# Antibody substitutions against holo-[acyl-carrier-protein] synthase

Target, holo-[acyl-carrier-protein] synthase: MIVGIGIDIVELERIRSLLERSRKFPERILTPREKAQFGELPPARQAEFLAGRFAAKEAYAKALGTGIGRHLSFQDIEIVSDEHGKPSIAARRDGETVHLSISHSRDYAVAQVVIERLGPMTPADACHG

Starting antibody Fv, with heavy and light chains each numbered sequentially: VH: QVQLVQSGAEVKKPGASVKVSCKASGYTSTTYFTEWVRQAPRQGLEWMGEIHDIKGRTRLNQKFKDRVTMTRDTSTSTVYMELSSLRSEDTAVYYCARRELKKRDFYWGQGTLVTVSS VL: DIVMTQTPLSLSVTPGQPASISCRSSQSDNYLDLLSVSYWYLHKPGQPPQLLIYEDDNRTSGVPDRFSGSGSGTDFTLKISRVEAEDVGVYYCMQDFDPTSTFGGGTKVEIK

This is the structural model for those sequences.
Amino acid sequence: MIVGIGIDIVELERIRSLLERSRKFPERILTPREKAQFGELPPARQAEFLAGRFAAKEAYAKALGTGIGRHLSFQDIEIVSDEHGKPSIAARRDGETVHLSISHSRDYAVAQVVIERLGPMTPADACHG
Amino acid sequence: QVQLVQSGAEVKKPGASVKVSCKASGYTSTTYFTEWVRQAPRQGLEWMGEIHDIKGRTRLNQKFKDRVTMTRDTSTSTVYMELSSLRSEDTAVYYCARRELKKRDFYWGQGTLVTVSS
Amino acid sequence: DIVMTQTPLSLSVTPGQPASISCRSSQSDNYLDLLSVSYWYLHKPGQPPQLLIYEDDNRTSGVPDRFSGSGSGTDFTLKISRVEAEDVGVYYCMQDFDPTSTFGGGTKVEIK
């Protein structure tokens, strides 16, 4: 059962501008593991990578219904790649499956998150019906 | 050593425009942003906007968006700030500043006094 | 519209004593305020502003180690461990943020 959906789009030029102004912005958005991946990329690909991770974390926070803030930071959300290079979100609530897709164009990055709960229906779920 | 030299003081009438220049000596970086900051008498510092010296992209304070234009001339290492439709409250010292965070280079111009009076 | 509230408005400090200046950006529903970085400037009469601290906690070259910056998100602090006569002036925080950077209102520091 789908329990949350989130989508986010970000302009790549906005991310390029942030990268040119401050070293702190990647550090605040990316986890240590993600920052290691970021550092291995050529500069042209770094903006694309950061934009994708930013959009993905925003989309996840929207799917949870909370947004990024005091109780959910960018550092609480980690995007990992599987053996085929497919991105996924490592930090999950128990009993939930999180689906992530990231896409880029020349000017934008977009990410979508779908959260499913595959466990048995609870009494609260049965009441809502 | 980078130095920023601004154009001289100006006296303008309300409704006129002023264009302040900021020339860098020793400039070789491709990642400089030039910012413009002003201070009116007995007021604090106010950020007006920035321009990327090479790419020409700007970020502008919404307060000034319709009245301020920032341009650059890469061949002379000079950036310009033009403020139009001047009012008496635009009387201030206008500073240019450059930040290049990757090299930790931070420079300020000497300031340009613009006086707007009838 | 983001506002940087700087406290106190003025300080009168005995030489050798510590000083602390706080800066807070207005709370927003927009998470982008949490990504902002702060800068601290000293503006002495008759001189251009001087950058003391960049990106929250990094001292500019030539700035004495008695100056330190800290904080993140919406709350930032400049500390001077031992105020000296040359530290007199008006201190400004600035939030460097997209799309607009914003200065605090300033803190005047004087020697008793």

All structures here, and all verdicts on whether binding rises, falls or holds, are computed rather than measured.

## Mutant 1

Does predicted binding go down after heavy R104->S + light D57->K + light D98->K? Yes, it falls below the starting design's.

Light D57 and D98 originally form salt bridges with target K24 and R14. Lysines would turn both attractions into repulsions, probably outweighing any relief from removing heavy R104 beside target R23. This is inference, since the mutant cannot be placed reliably on the target.

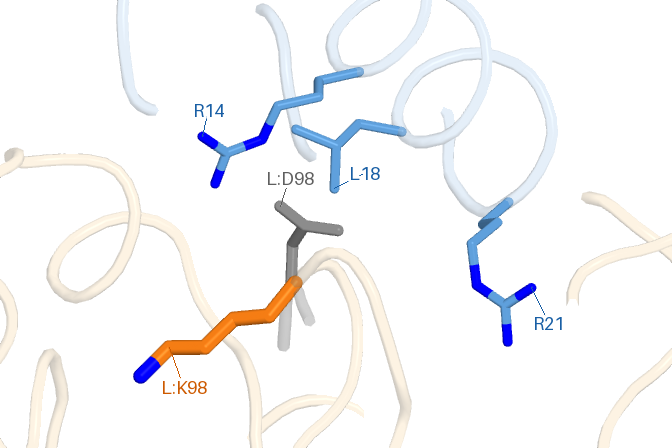
Light D98->K near target R14, L18 and R21, with the old side chain gray, the new one orange and target residues blue. Each close-up shows one of several predicted models, with close polar atoms joined by dashes; a bond that most other predictions lack is treated as absent in the text.

## Mutant 2

Is predicted binding gained or reduced with heavy R59->Y? Reduced.

Heavy R59, in CDR-H2, lies close to target R21, so removing its positive charge might look helpful. That contact does not explain the loss, and the tyrosine's position is uncertain.

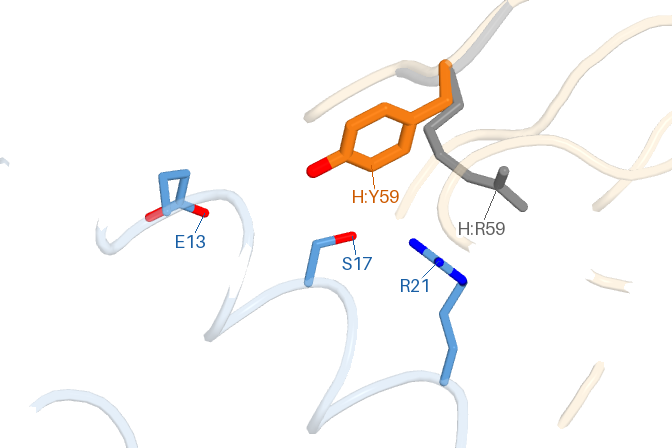
Heavy R59->Y laid onto the earlier design's pose, near target E13, S17 and R21.

## Mutant 3

Is heavy K55->Y + heavy R59->Q + light L32->E predicted to bind more strongly or more weakly than the best design so far? Much more weakly.

Tyrosine cannot keep heavy K55's salt bridge with target E20, and glutamate puts a charge where light L32 rests against target F54. Heavy R59 also loses its charge beside target R21. With no dependable model of the complex, any of the three could be responsible.

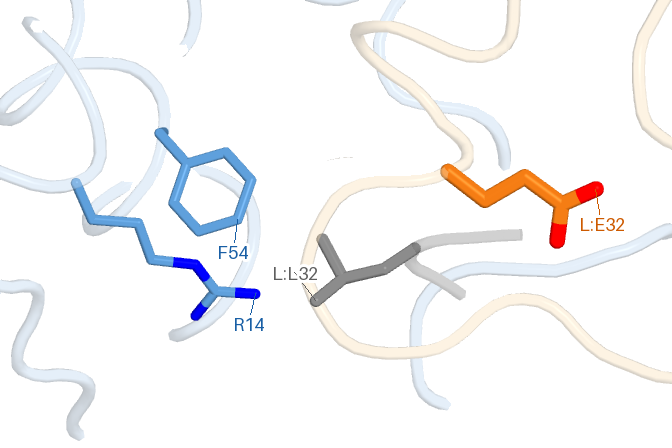
Light L32->E laid onto the earlier design's pose, near target R14 and F54.

## Mutant 4

How does heavy R104->W + light L34->E + light L35->E affect modelled binding? Unfavourably: it suffers.

In CDR-L1, light L35 nestles among target F25, R28, I29 and F74, while light L34 only grazes target R28. Burying a charge in this largely hydrophobic patch is probably costly. The new arrangement is unresolved, however, and the bulky tryptophan replacing heavy R104 near target R23 may also matter.

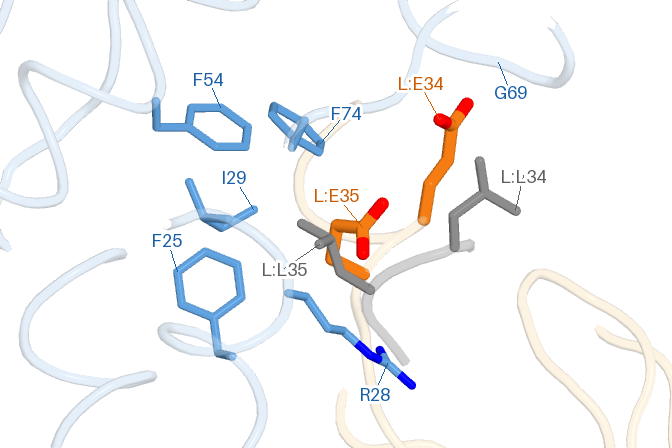
Light L34->E + light L35->E with target F25, R28, I29, F54 and F74.

## Mutant 5

Is heavy R104->Q + light V37->Q + light E55->H expected to disrupt association with the target? Yes, it is.

Light V37 lies against target K24, and light E55 skirts the basic stretch from target R21 to K24. Losing a compact hydrophobic group and a negative charge there may cost more than neutralising heavy R104 near target R23 saves. No reliable structure is available to check this.

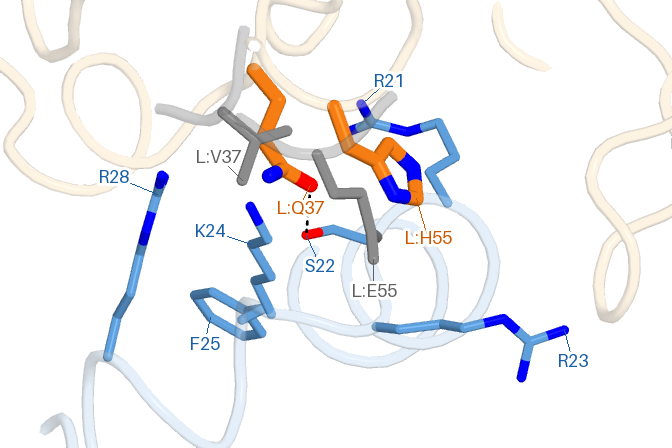
Light V37->Q + light E55->H beside target R21 through F25 and R28.

## Mutant 6

What does heavy R59->E + heavy K103->D + light L35->Y do to predicted affinity? It lowers it sharply.

Heavy K103 has no stable target contact to lose. Tyrosine may fit poorly in light L35's place among target F25, I29 and F74, and heavy R59, beside target R21, has already proved sensitive to replacement. The mutant's placement is too uncertain to separate these possibilities.

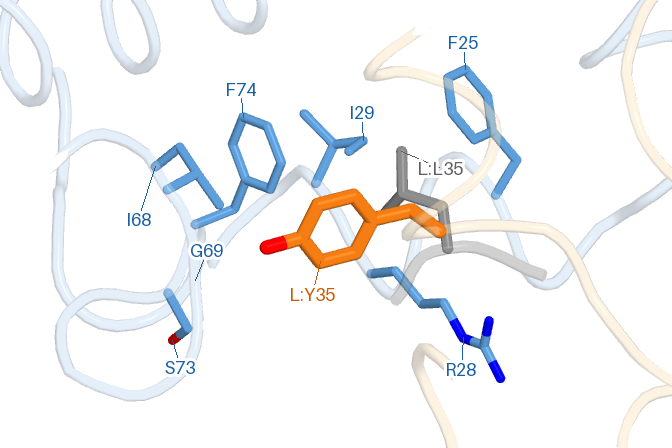
Light L35->Y with target F25, R28, I29, I68 and F74.

## Mutant 7

After heavy D53->N + heavy I54->P, does predicted binding go down? No, it stays about level.

Neither CDR-H2 position holds a steady contact with the target, before or after. Elsewhere, heavy H52 gains a hydrogen bond to target E20, while light L32 and L35 lose their packing against target F54 and R28, respectively. These shifts may offset each other. The starting design remains the best design so far.

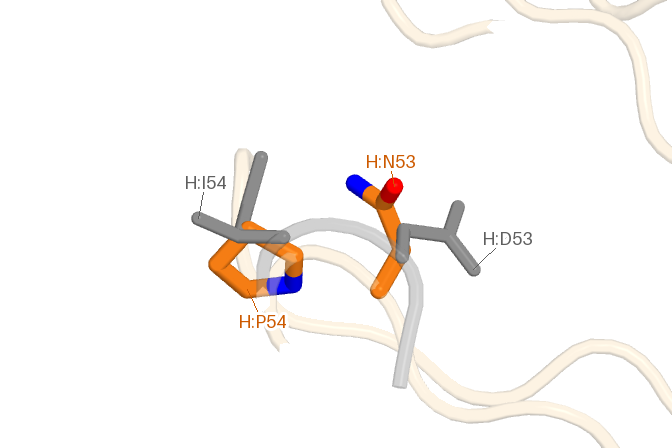
Heavy D53->N + heavy I54->P, with no target residue close enough to draw.

## Mutant 8

Does heavy F33->N + heavy H52->K increase or reduce computed binding? It reduces it.

Heavy F33, in CDR-H1, leans on target R21, and heavy H52 brushes target E20. Asparagine offers less packing surface, while lysine adds positive charge near both of those target residues. Neither can be singled out, and the new contacts are unclear.

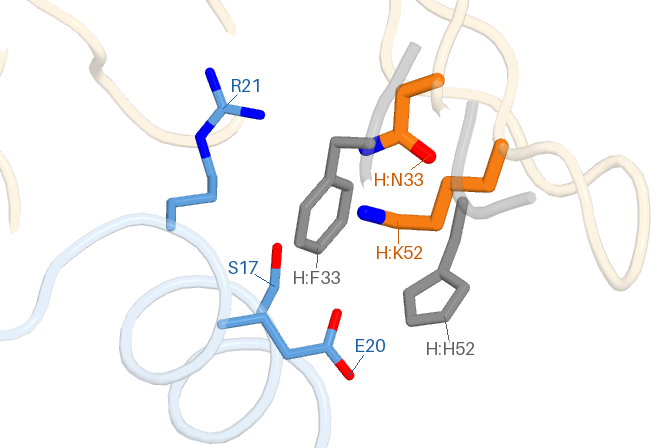
Heavy F33->N + heavy H52->K near target S17, E20 and R21.

## Mutant 9

Which better describes heavy F33->L + heavy L101->I, a stronger or a weaker predicted binder than the best design so far? A stronger one.

Leucine at heavy 33 keeps the contact with target R21. In CDR-H3, heavy I101 now packs against target E20, where the leucine had no lasting contact. Heavy R104 also gains a hydrogen bond to the backbone of target E20, although light L32 leaves target F54. A closer fit around target E20 plausibly explains the gain, and both substitutions are carried forward.

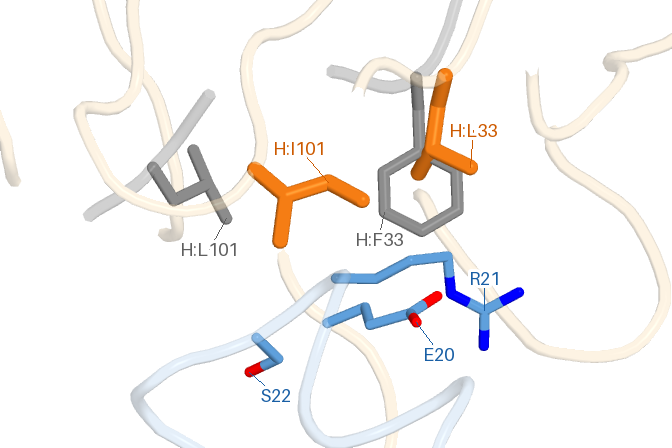
Heavy F33->L + heavy L101->I with target E20, R21 and S22.

## Mutant 10

What is the predicted effect of heavy K102->E on binding? Favourable: binding improves.

Both the old and new CDR-H3 residues make a backbone hydrogen bond with target R23. The likely benefit is therefore electrostatic, as a negative side chain replaces a positive one near that arginine. Light D98 also picks up packing against target L18. This mutant becomes the best design so far.

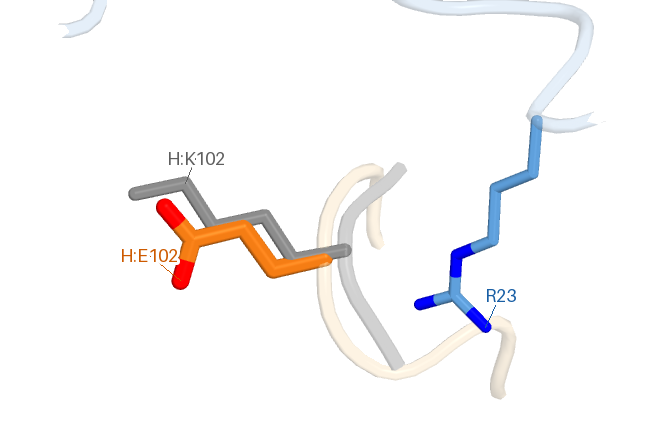
Heavy K102->E beside target R23.

## Mutant 11

Does heavy R99->K + light L34->V + light P99->E disrupt modelled association? No, it promotes it.

Heavy K99 hydrogen-bonds to the backbone of target R21, a residue the arginine only skimmed. Light L34 has by now settled against target R28, I29 and F74; valine keeps the latter two contacts and makes a backbone hydrogen bond with target R28. Light 99 has no steady partner either way, and light D98 loses its packing with target L18 and a salt bridge with target R21. The new hydrogen bonds may outweigh those losses. All three substitutions are kept.

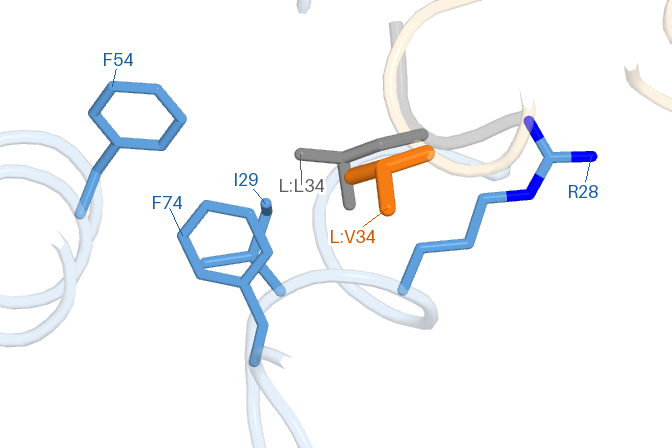
Light L34->V with target R28, I29, F54 and F74.

## Mutant 12

What does heavy L33->K do to expected affinity? It leaves it roughly unchanged.

Leucine packs against target E20 and R21, whereas lysine hardly reaches them. Heavy R57 also loses its contact with target S17, and light E55 its hydrogen bond to the backbone of target R23. The contacts do not explain why this costs so little. Heavy L33 stays.

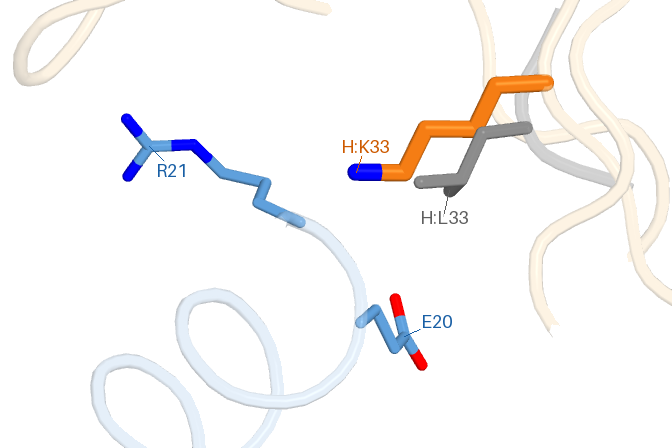
Heavy L33->K near target E20 and R21.

## Mutant 13

Does computed binding drop after heavy R59->D + light Y31->W + light V34->G? Yes, steeply.

Light Y31 hydrogen-bonds to target E58 and lies against target I68 and F74; tryptophan is larger and lacks its hydroxyl. Glycine removes the side chain with which light V34 meets target I29 and F74, and aspartate may be too short to keep heavy R59's packing against target R21. These are plausible costs only, as no clear binding arrangement emerges.

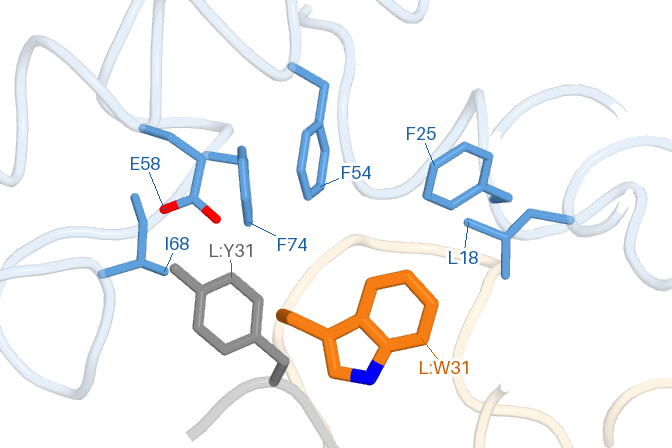
Light Y31->W laid onto the earlier design's pose, among target L18, F25, F54, E58, I68 and F74.

## Mutant 14

Is binding expected to be gained or reduced with light V34->E + light E55->R + light N58->H? Greatly reduced.

Glutamate would bring charge to light V34's hydrophobic partners, target I29 and F74. In CDR-L2, arginine would put positive charge where light E55 accepts a hydrogen bond from the backbone of target R23. Light N58 has only a glancing contact with target K24. The first two seem the likelier causes, though the mutant's contacts cannot be established.

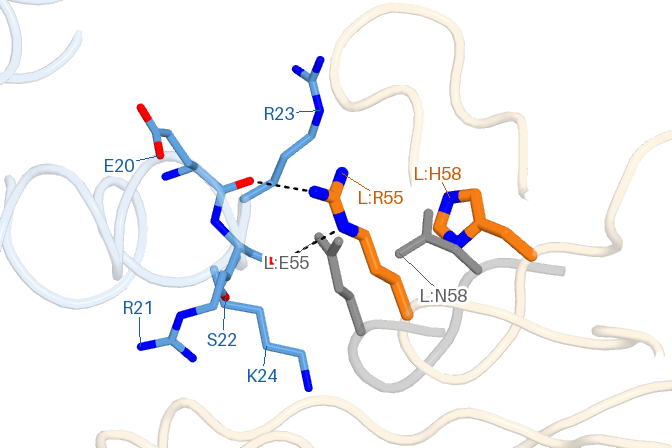
Light E55->R + light N58->H beside target E20 through K24.

## Mutant 15

Compared with the best design so far, is heavy R57->Y + heavy R59->D + light S36->Y a stronger or a weaker predicted binder? A far weaker one.

Heavy Y57 still touches target E13 but loses arginine's salt bridges with target E13 and E20 and its packing against target S17. Heavy D59 scarcely reaches target R21, despite their opposite charges. Light Y36 keeps the backbone hydrogen bond with target R28, but neighbouring light V37 comes away from target S22 and K24. New contacts from light E99 to target S17 and R21 apparently cannot compensate.

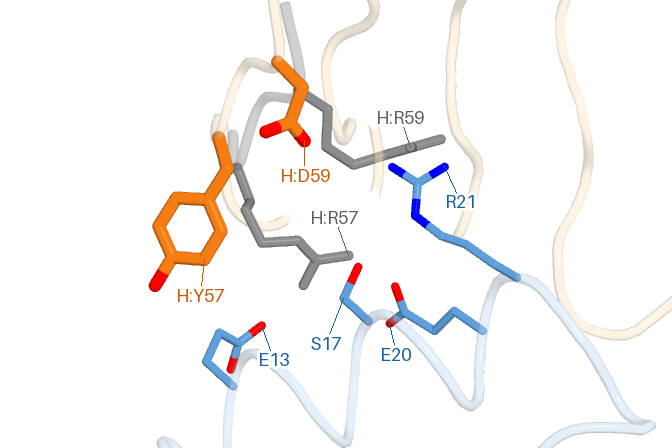
Heavy R57->Y + heavy R59->D with target E13, S17, E20 and R21.

## Mutant 16

How does modelled binding respond to heavy L33->I + heavy R57->G + light L35->D? Very unfavourably: it suffers badly.

Glycine gives up all of heavy R57's contacts, and heavy I33 loses leucine's close fit against target E20 and R21. Light D35 trades packing with target L18 and F25 for a salt bridge with target R14, while light Y31 leaves target F74. Polar contacts appear elsewhere, with target E20 and R21, but seem a poor exchange.

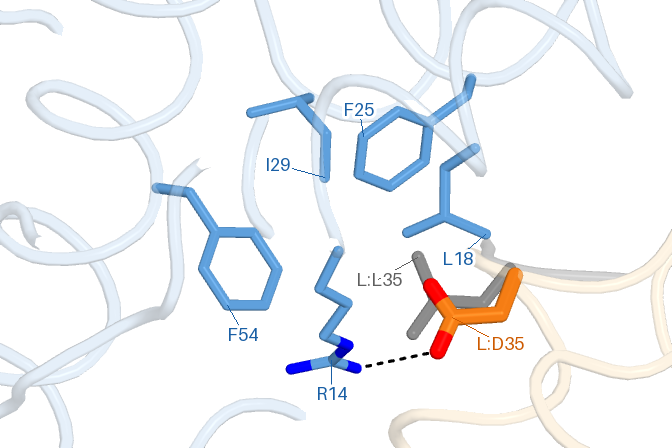
Light L35->D with target R14, L18, F25, I29 and F54.

## Mutant 17

Is heavy L33->A + light V37->L + light D98->A predicted to disrupt association? Yes, severely.

Heavy A33 loses hold of target E20 and R21. Light L37 meets target K24 and R28 instead of S22 and K24, and light 98 stays marginal to target R14 and R21. The antibody shifts, gaining CDR-L1 contacts with target R14, I15 and F54 but losing heavy-chain contacts with target E13, S17 and R23. Altered side-chain sizes may drive this movement, and none of these substitutions is kept.

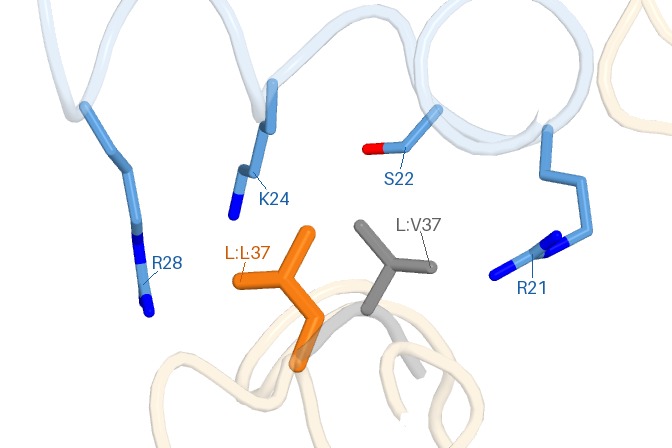
Light V37->L with target R21, S22, K24 and R28.

## What this target wants from a binder

The best design overall is mutant 11, predicted to bind far better than the start. It carries heavy F33->L + heavy R99->K + heavy L101->I + heavy K102->E + light L34->V + light P99->E.

Its sequence: VH: QVQLVQSGAEVKKPGASVKVSCKASGYTSTTYLTEWVRQAPRQGLEWMGEIHDIKGRTRLNQKFKDRVTMTRDTSTSTVYMELSSLRSEDTAVYYCARKEIEKRDFYWGQGTLVTVSS VL: DIVMTQTPLSLSVTPGQPASISCRSSQSDNYLDVLSVSYWYLHKPGQPPQLLIYEDDNRTSGVPDRFSGSGSGTDFTLKISRVEAEDVGVYYCMQDFDETSTFGGGTKVEIK

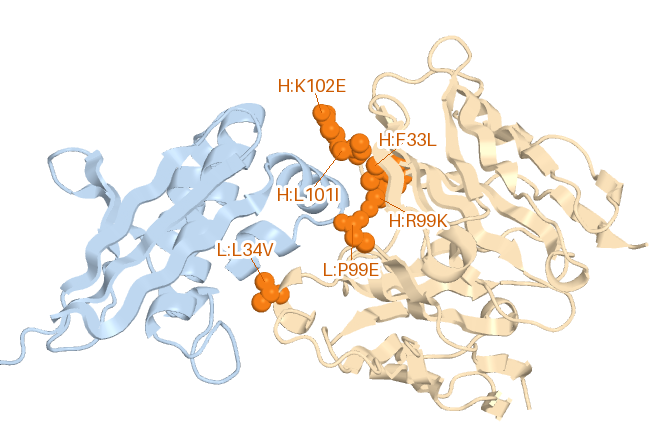
The whole final complex, with the target pale blue, the binder pale orange and side chains that differ from the start as orange spheres.

The predictions favour hydrophobic CDR-L1 side chains against target L18, F25, I29, I68 and F74: valine at light 34, leucine at light 35 and tyrosine at light 31, which also hydrogen-bonds to target E58. Nearby, the compact light V37 fits against target S22 and K24.

They also favour matched charges. Heavy K55 and R57 pair with target E13 and E20, while light D56, D57 and D96 pair with target R28, K24 and R21, respectively. Acidic light E55 and heavy E102 suit the surroundings of target R23, and heavy K102->E is the only gain traced to a single substitution. Around target E20 and R21, the preferred design uses aliphatic heavy L33 and I101 for packing, although lysine is tolerated at heavy 33, and long, basic heavy K99 and R104 to hydrogen-bond to the target backbone.

The predictions disfavour acids in the hydrophobic patch, positive replacements for the light-chain acids, and loss of the CDR-H2 salt bridges, though these lessons come from combined substitutions. They also favour keeping heavy R59 and R104 despite the target arginines beside them: every mutant replacing either fares worse, although only heavy R59 is tested alone.